The target is a MoaB/Mog domain-containing protein from Bacillota, and the sequence shown may be a single domain of it.

Target sequence: MINKVVIIPTGDEILNGTVADTNSPAIMSIILEKFPACEVKRVRPVIDDEENIIESIEIALEKNPELIILIGGTGGGHRYIATLAKDYTHCALIKILPEIVFKELYGSNGHLWSKLVCGRKNQTLVVNVPGPYAEATEAVRVLIKCIFDGIMDINYIINEIAAAVKKQYGV

The site on this protein, made up of helix, strand and loop residues, is addressed by an 84-residue minibinder.

Starting binder sequence: NGPAVELTPADLEAIGEVIRRFQREEGVPLLPETVLLLSLNAQLAVKNQLTDEKVRNLAADFFEDERAQRVLVRVYREIMRRKQ

A model of the two together, with the target as the first chain:
Amino acid sequence: MINKVVIIPTGDEILNGTVADTNSPAIMSIILEKFPACEVKRVRPVIDDEENIIESIEIALEKNPELIILIGGTGGGHRYIATLAKDYTHCALIKILPEIVFKELYGSNGHLWSKLVCGRKNQTLVVNVPGPYAEATEAVRVLIKCIFDGIMDINYIINEIAAAVKKQYGV
Amino acid sequence: NGPAVELTPADLEAIGEVIRRFQREEGVPLLPETVLLLSLNAQLAVKNQLTDEKVRNLAADFFEDERAQRVLVRVYREIMRRKQ
């Protein structure tokens, strides 16, 4: 059961408004469909910077939500950049979360497409999802189903999310 | 929040029409990004029958321009009035 969710959009283009944040309303709707009484807060988007991402997550944690969802930061701004495979969200989460797992998704060409993270601090589950709309919404749909079914195992959850994201790669 | 309701094609058309009207009245430019976000947030608010307070919070979360915030609130109230 979840009563409070915090959504943290990431990306300079989301913060400055050059790209509309269509993911957040869709994600809020997915959450409210399963948890109608849930309070879902979308906070000010954070730039792709480790320190700012840590600060945003720590502020969200102070509100004791059951779930924090970061949108974006899984592997470059436009799906894949061979020289920038590492993202700042993964680095931030490793420093904050005492319990953490991650899953790397590779395209058919063997290149890293996404790095997904699922972790926990106290009773707060923290998950990142990809920035592309279909990947983000399908990832959250699976995540919310896991939570609704009472699944708390972060290894199980990340594997389900990874499967949902893989389907969006045109398999 | 109330129980979720389905948005019919007529509801979606009404949301679009009312958005355009209230944007003109409030003086908000009809930029595609703004219209899209207003539509998506209005659909979210109507579908889930959010309280007036939660709609104002949603508006503040997504729009820095207070005129756009007012448009969202007005759209929500008008659509909810029509559906009752």

The target's helical contribution is Thr22, Ser24, Pro25, Met28, Ser29, Leu32 and Glu33. A strand supplies Glu39 through Arg42, and loops add Gly17 through Asp21, Pro36 through Cys38, and Arg44. The binder meets this surface mainly with its second and third helices. All structures and outcomes here are computed predictions, with no experimental measurements behind them. Each mutant is compared with the parent sequence, meaning the best design up to that point.

What happens when Leu40Arg and Leu44Arg are made together in the binder's second helix? Predicted affinity decreases sharply. In the parent sequence, Leu40 rests on target Thr22 and Pro25, and Leu44 on target Pro25, Met28 and Ser29. The mutant has no reliably modelled placement. Long, charged side chains probably suit this uncharged patch poorly, though the effects of the two edits cannot be separated.

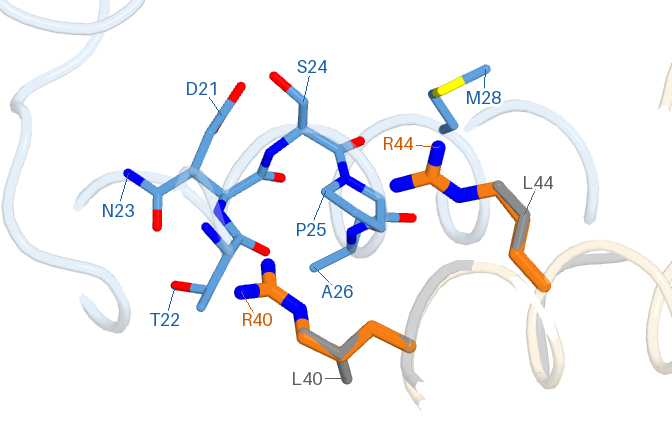
Leu40Arg and Leu44Arg are overlaid on the parent pose near target Thr22, Pro25 and Met28, with old side chains in gray, new ones in orange and target residues in blue. Each close-up shows one of several predicted models, with close polar atoms joined by dashes; only those that persist from model to model count as bonds in the text.

How does Glu33Pro, earlier in the same helix, fare? This mutant is predicted to bind better, and it becomes the parent sequence. Glu33 lies against target Ala20, whereas Pro33 only grazes target Gly17 and Ala20, so the contacts do not explain the gain. Proline restricts the backbone and can fit well near the start of a helix, which may help here, as may removing a negative charge.

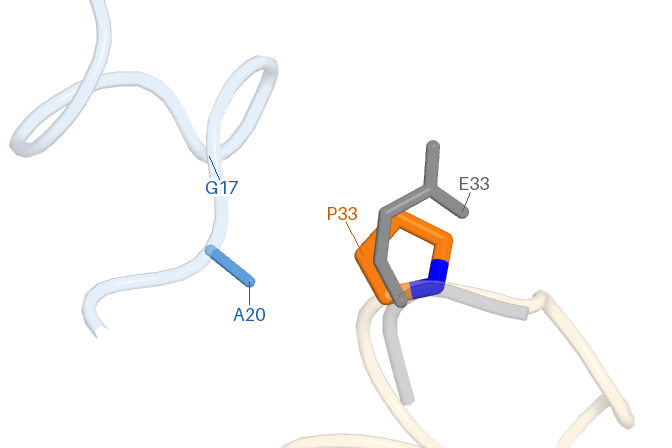
Glu33Pro is shown beside target Gly17 and Ala20.

What does Leu37Phe do in the second helix? It is computed to be highly unfavorable. Leucine and phenylalanine both sit against target Ala20 and Asp21, so no lost partner accounts for the drop. One possibility is that a rigid aromatic ring is harder to accommodate against this loop.

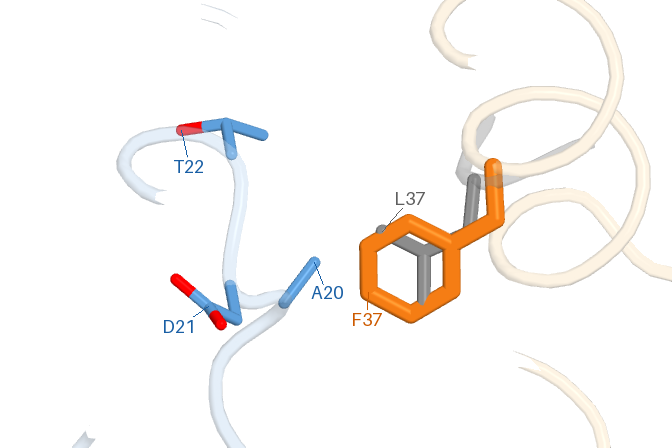
Leu37Phe appears with target Ala20, Asp21 and Thr22.

In the binder's third helix, what is the effect of Asp61His? The edit is predicted to diminish binding greatly. Asp61 lies along the target strand, forming a salt bridge with Lys41 and backbone-mediated hydrogen bonds with Arg42. With histidine, the arrangement of the complex is uncertain. A bulkier, mostly neutral ring presumably cannot replace a carboxylate beside these basic residues.

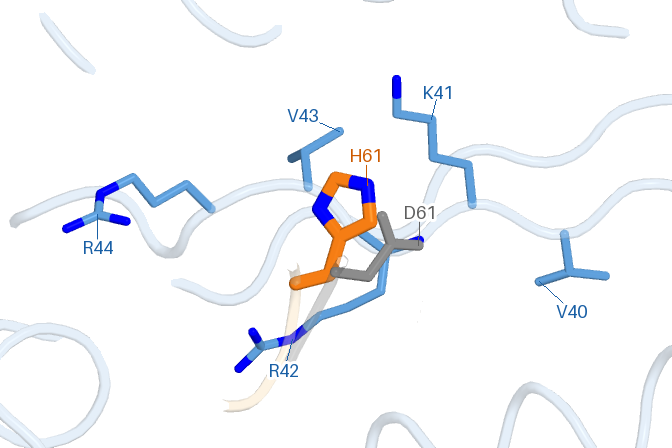
Asp61His is drawn alongside target Lys41, Arg42 and Arg44.

What comes of pairing Leu36Tyr in the second helix with Phe62Val in the third? The mutant is far inferior by the score. Leu36 ordinarily touches target Thr22, while Phe62 spans target Ser24, Pro25, Met28 and Arg42, bridging helix and strand. No dependable pose emerges after the edits. Valine may leave that space underfilled, or tyrosine may crowd its neighbors, and both could contribute.

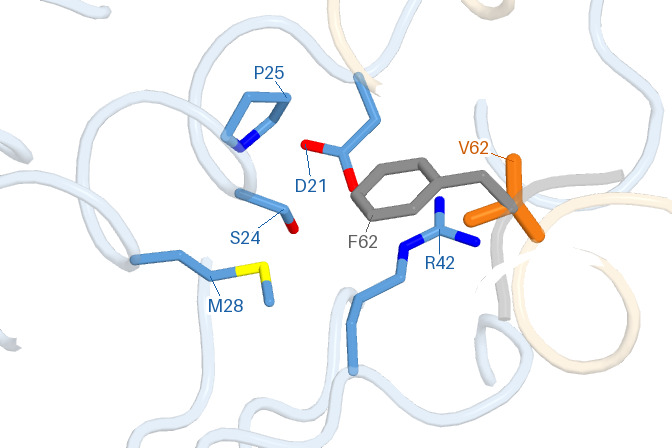
The Phe62Val edit is shown among target Ser24, Pro25, Met28 and Arg42.

How do the adjacent edits Asp61His and Phe62Arg perform together? Predicted binding is much worse. The pair removes both the carboxylate facing target Lys41 and the ring against target Pro25 and Met28, and the binder cannot be placed with confidence. Arginine might be repelled by target Arg42, but Asp61His is already very costly alone, so this mutant says little about position 62.

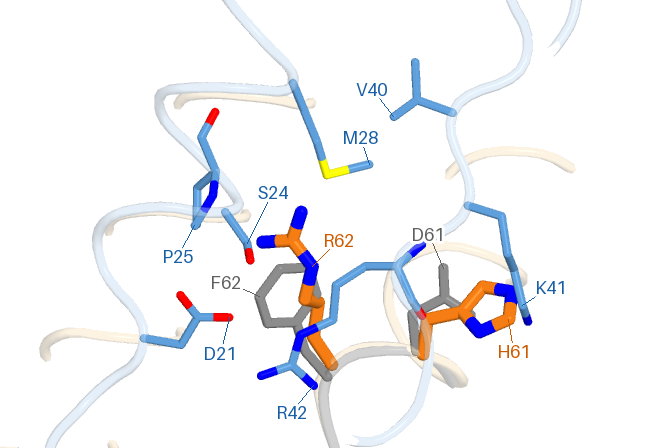
Asp61His and Phe62Arg are superimposed on the parent pose near target Pro25, Met28, Lys41 and Arg42.

What if Phe62Tyr adds a hydroxyl to the binder's ring? Predicted affinity decreases. Tyr62 still meets target Ser24, Pro25 and Arg42, but loses Met28. Next door, binder Asp61 loses its hydrogen bond to the backbone of target Arg42, although binder Pro33 settles against target Ala20. The hydroxyl may shift the ring enough to disturb the neighboring interaction with the strand.

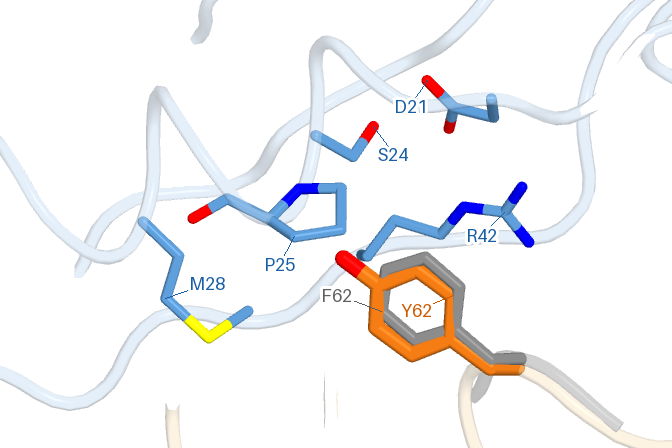
Phe62Tyr is pictured with target Ser24, Pro25, Met28 and Arg42.

How does Phe62Asp compare with the parent sequence? It is far inferior by the score. No trustworthy pose is available for the mutant, but a short carboxylate is unlikely to cover target Pro25 and Met28 as phenylalanine does. Despite the positive charge of target Arg42 nearby, this position appears to need a nonpolar surface more than a complementary charge.

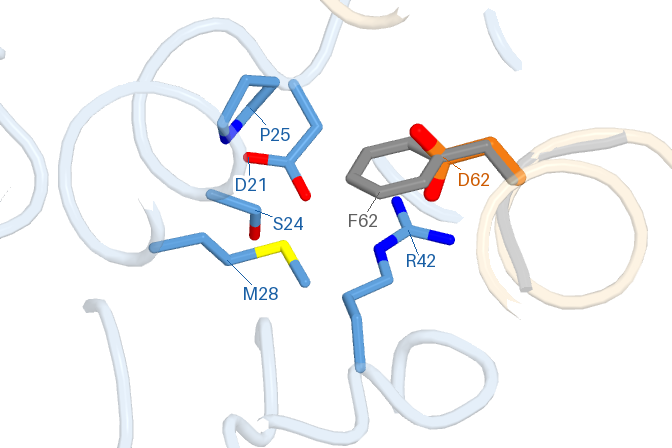
Phe62Asp is laid over the parent pose beside target Asp21, Pro25, Met28 and Arg42.

What follows from Leu40Trp with Asp61Tyr, one edit in each contacting helix? The combination is computed to be strongly unfavorable. It puts a large ring where leucine meets target Thr22 and Pro25, and removes the charge that pairs with target Lys41. The new contacts cannot be modelled reliably. Crowding and loss of the salt bridge are both plausible causes.

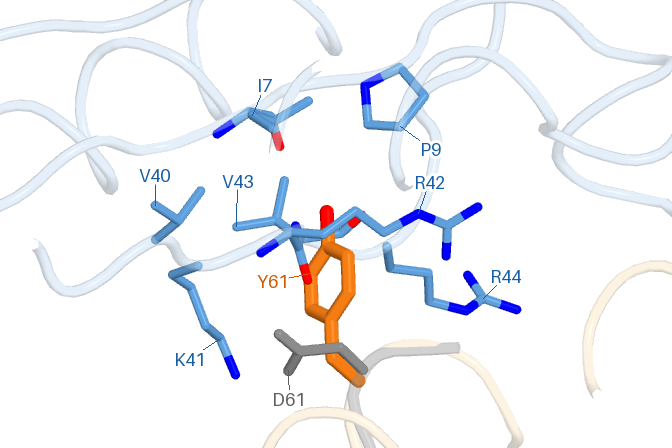
The Asp61Tyr edit is overlaid on the parent pose near target Lys41, Arg42, Val43 and Arg44.

And when Asp61Tyr is combined with Phe62Leu? Predicted affinity decreases steeply. The parent's Asp61 and Phe62 together engage the target strand and the helix beside it, while the mutant finds no well-defined position. Leucine stays hydrophobic but offers less surface than phenylalanine, and tyrosine cannot form the salt bridge. Whether leucine alone would be tolerated remains open.

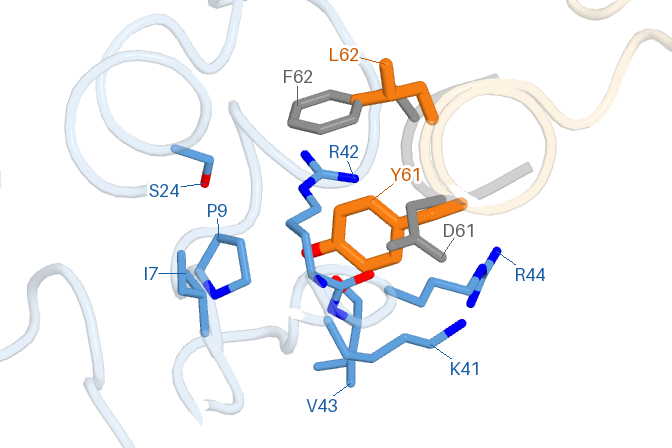
Asp61Tyr and Phe62Leu are set on the parent pose with target Ser24, Lys41, Arg42 and Arg44.

What does Asp61Asn, an exchange of acid for amide, do? This mutant is predicted to bind far worse. Asn61 keeps the hydrogen bond from its own backbone to target Arg42. It loses the salt bridge to target Lys41, the hydrogen bond to the Arg42 backbone, and the close packing against both. Because the two side chains are nearly the same size, the carboxylate itself appears to be what matters.

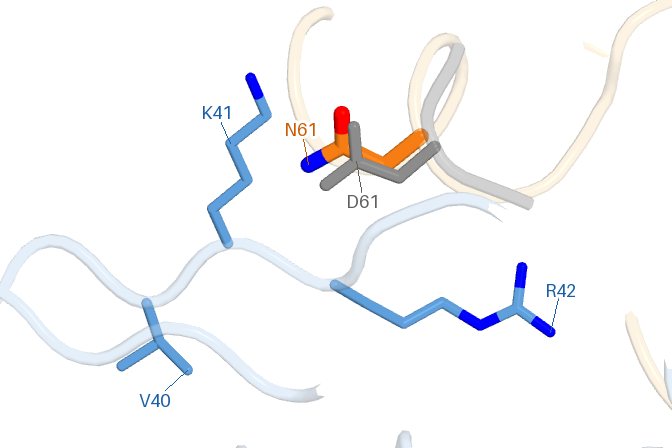
Asp61Asn is shown next to target Val40, Lys41 and Arg42.

Back in the second helix, how does Leu40Val fare? Predicted affinity is essentially unchanged, and the parent sequence keeps leucine. Valine reaches the same target residues, Thr22 and Pro25, and binder Leu36 gains contact with target Ala20. A smaller aliphatic side chain seems sufficient to cover this spot.

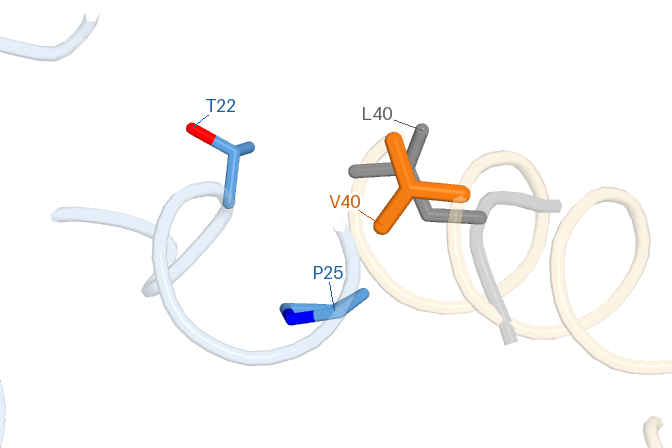
Leu40Val is drawn with target Thr22 and Pro25.

One helical turn along, what is the result of Leu44Glu? The edit is expected to diminish binding severely. In the parent model, Leu44 lies against target Met28 and Ser29, but the glutamate mutant yields no convincing complex. The likely cost is stripping water from a charged group beside methionine, with no opposite charge to compensate.

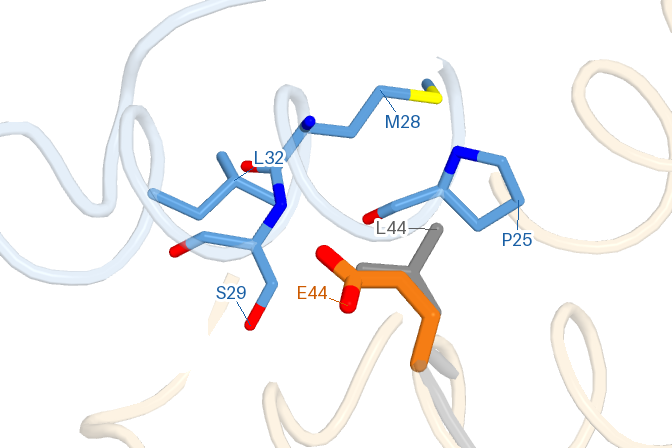
Leu44Glu is superimposed on the parent pose near target Pro25, Met28, Ser29 and Leu32.

What happens with Leu37Gln in the second helix and Leu58Ile in the third? Predicted affinity increases greatly, and both edits join Glu33Pro in the parent sequence. Gln37 keeps leucine's contacts with target Ala20 and Asp21 and adds a hydrogen bond to the Asp21 backbone. Ile58 touches target Met28, just as leucine does. Nearby, binder Pro33 now rests on target Thr18 and Val19, and binder Leu36 moves from target Thr22 to Ala20. A flexible amide suits an exposed loop backbone, so the new hydrogen bond is a plausible explanation, but neither edit is tested alone and the gain belongs to the pair.

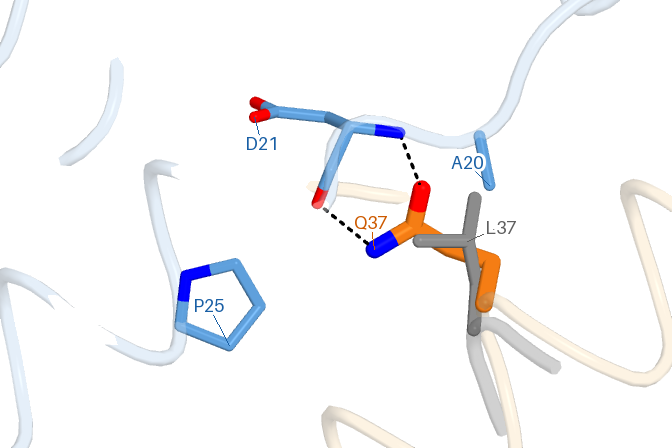
The Leu37Gln edit appears with target Ala20, Asp21 and Pro25.

How does this parent sequence respond to Leu40Phe with Leu44Lys? The mutant is computed to bind much worse. The two leucines cover the target helix at Thr22, Pro25, Met28 and Ser29, and after their replacement the binder's placement is unreliable. A poorly tolerated charge at position 44 would agree with the arginine and glutamate mutants, although added bulk at position 40 may also contribute.

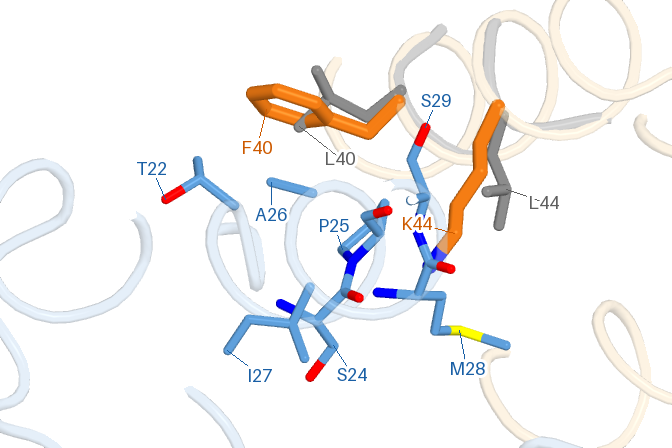
Leu40Phe and Leu44Lys are overlaid on the parent pose beside target Thr22, Pro25, Met28 and Ser29.

The best design overall carries Glu33Pro, Leu37Gln and Leu58Ile. It is far superior to the starting design by the score, and its interface is predicted with confidence.

Final binder sequence: NGPAVELTPADLEAIGEVIRRFQREEGVPLLPPTVLQLSLNAQLAVKNQLTDEKVRNIAADFFEDERAQRVLVRVYREIMRRKQ

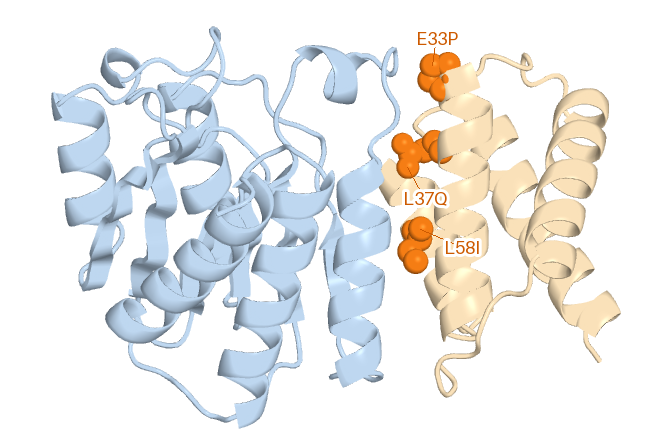
The whole final complex is shown with the target in pale blue, the binder in pale orange and the side chains that differ from the start as orange spheres.

Against this target, the predictions favor a nonpolar center with polar interactions on either side. In the center, binder positions 40, 44, 58 and 62 cover the target helix around Pro25 and Met28. The preferred side chains are leucine or valine at 40, leucine at 44 and phenylalanine at 62, where even tyrosine falls short. Along the target strand, the models strongly favor aspartate at binder position 61, facing Lys41 and Arg42. At the target loop, they favor proline at binder position 33 and glutamine at 37, the latter in company with isoleucine at 58. Binder Asn1, Asn48 and Glu64 also meet target Pro36, Leu32 and Arg44, respectively, though their importance is untested.

The predictions argue against a charge at binder position 44 or 62, phenylalanine at 37, and loss of the carboxylate at 61. Large side chains at 40 also call for caution, although they appear only alongside other edits.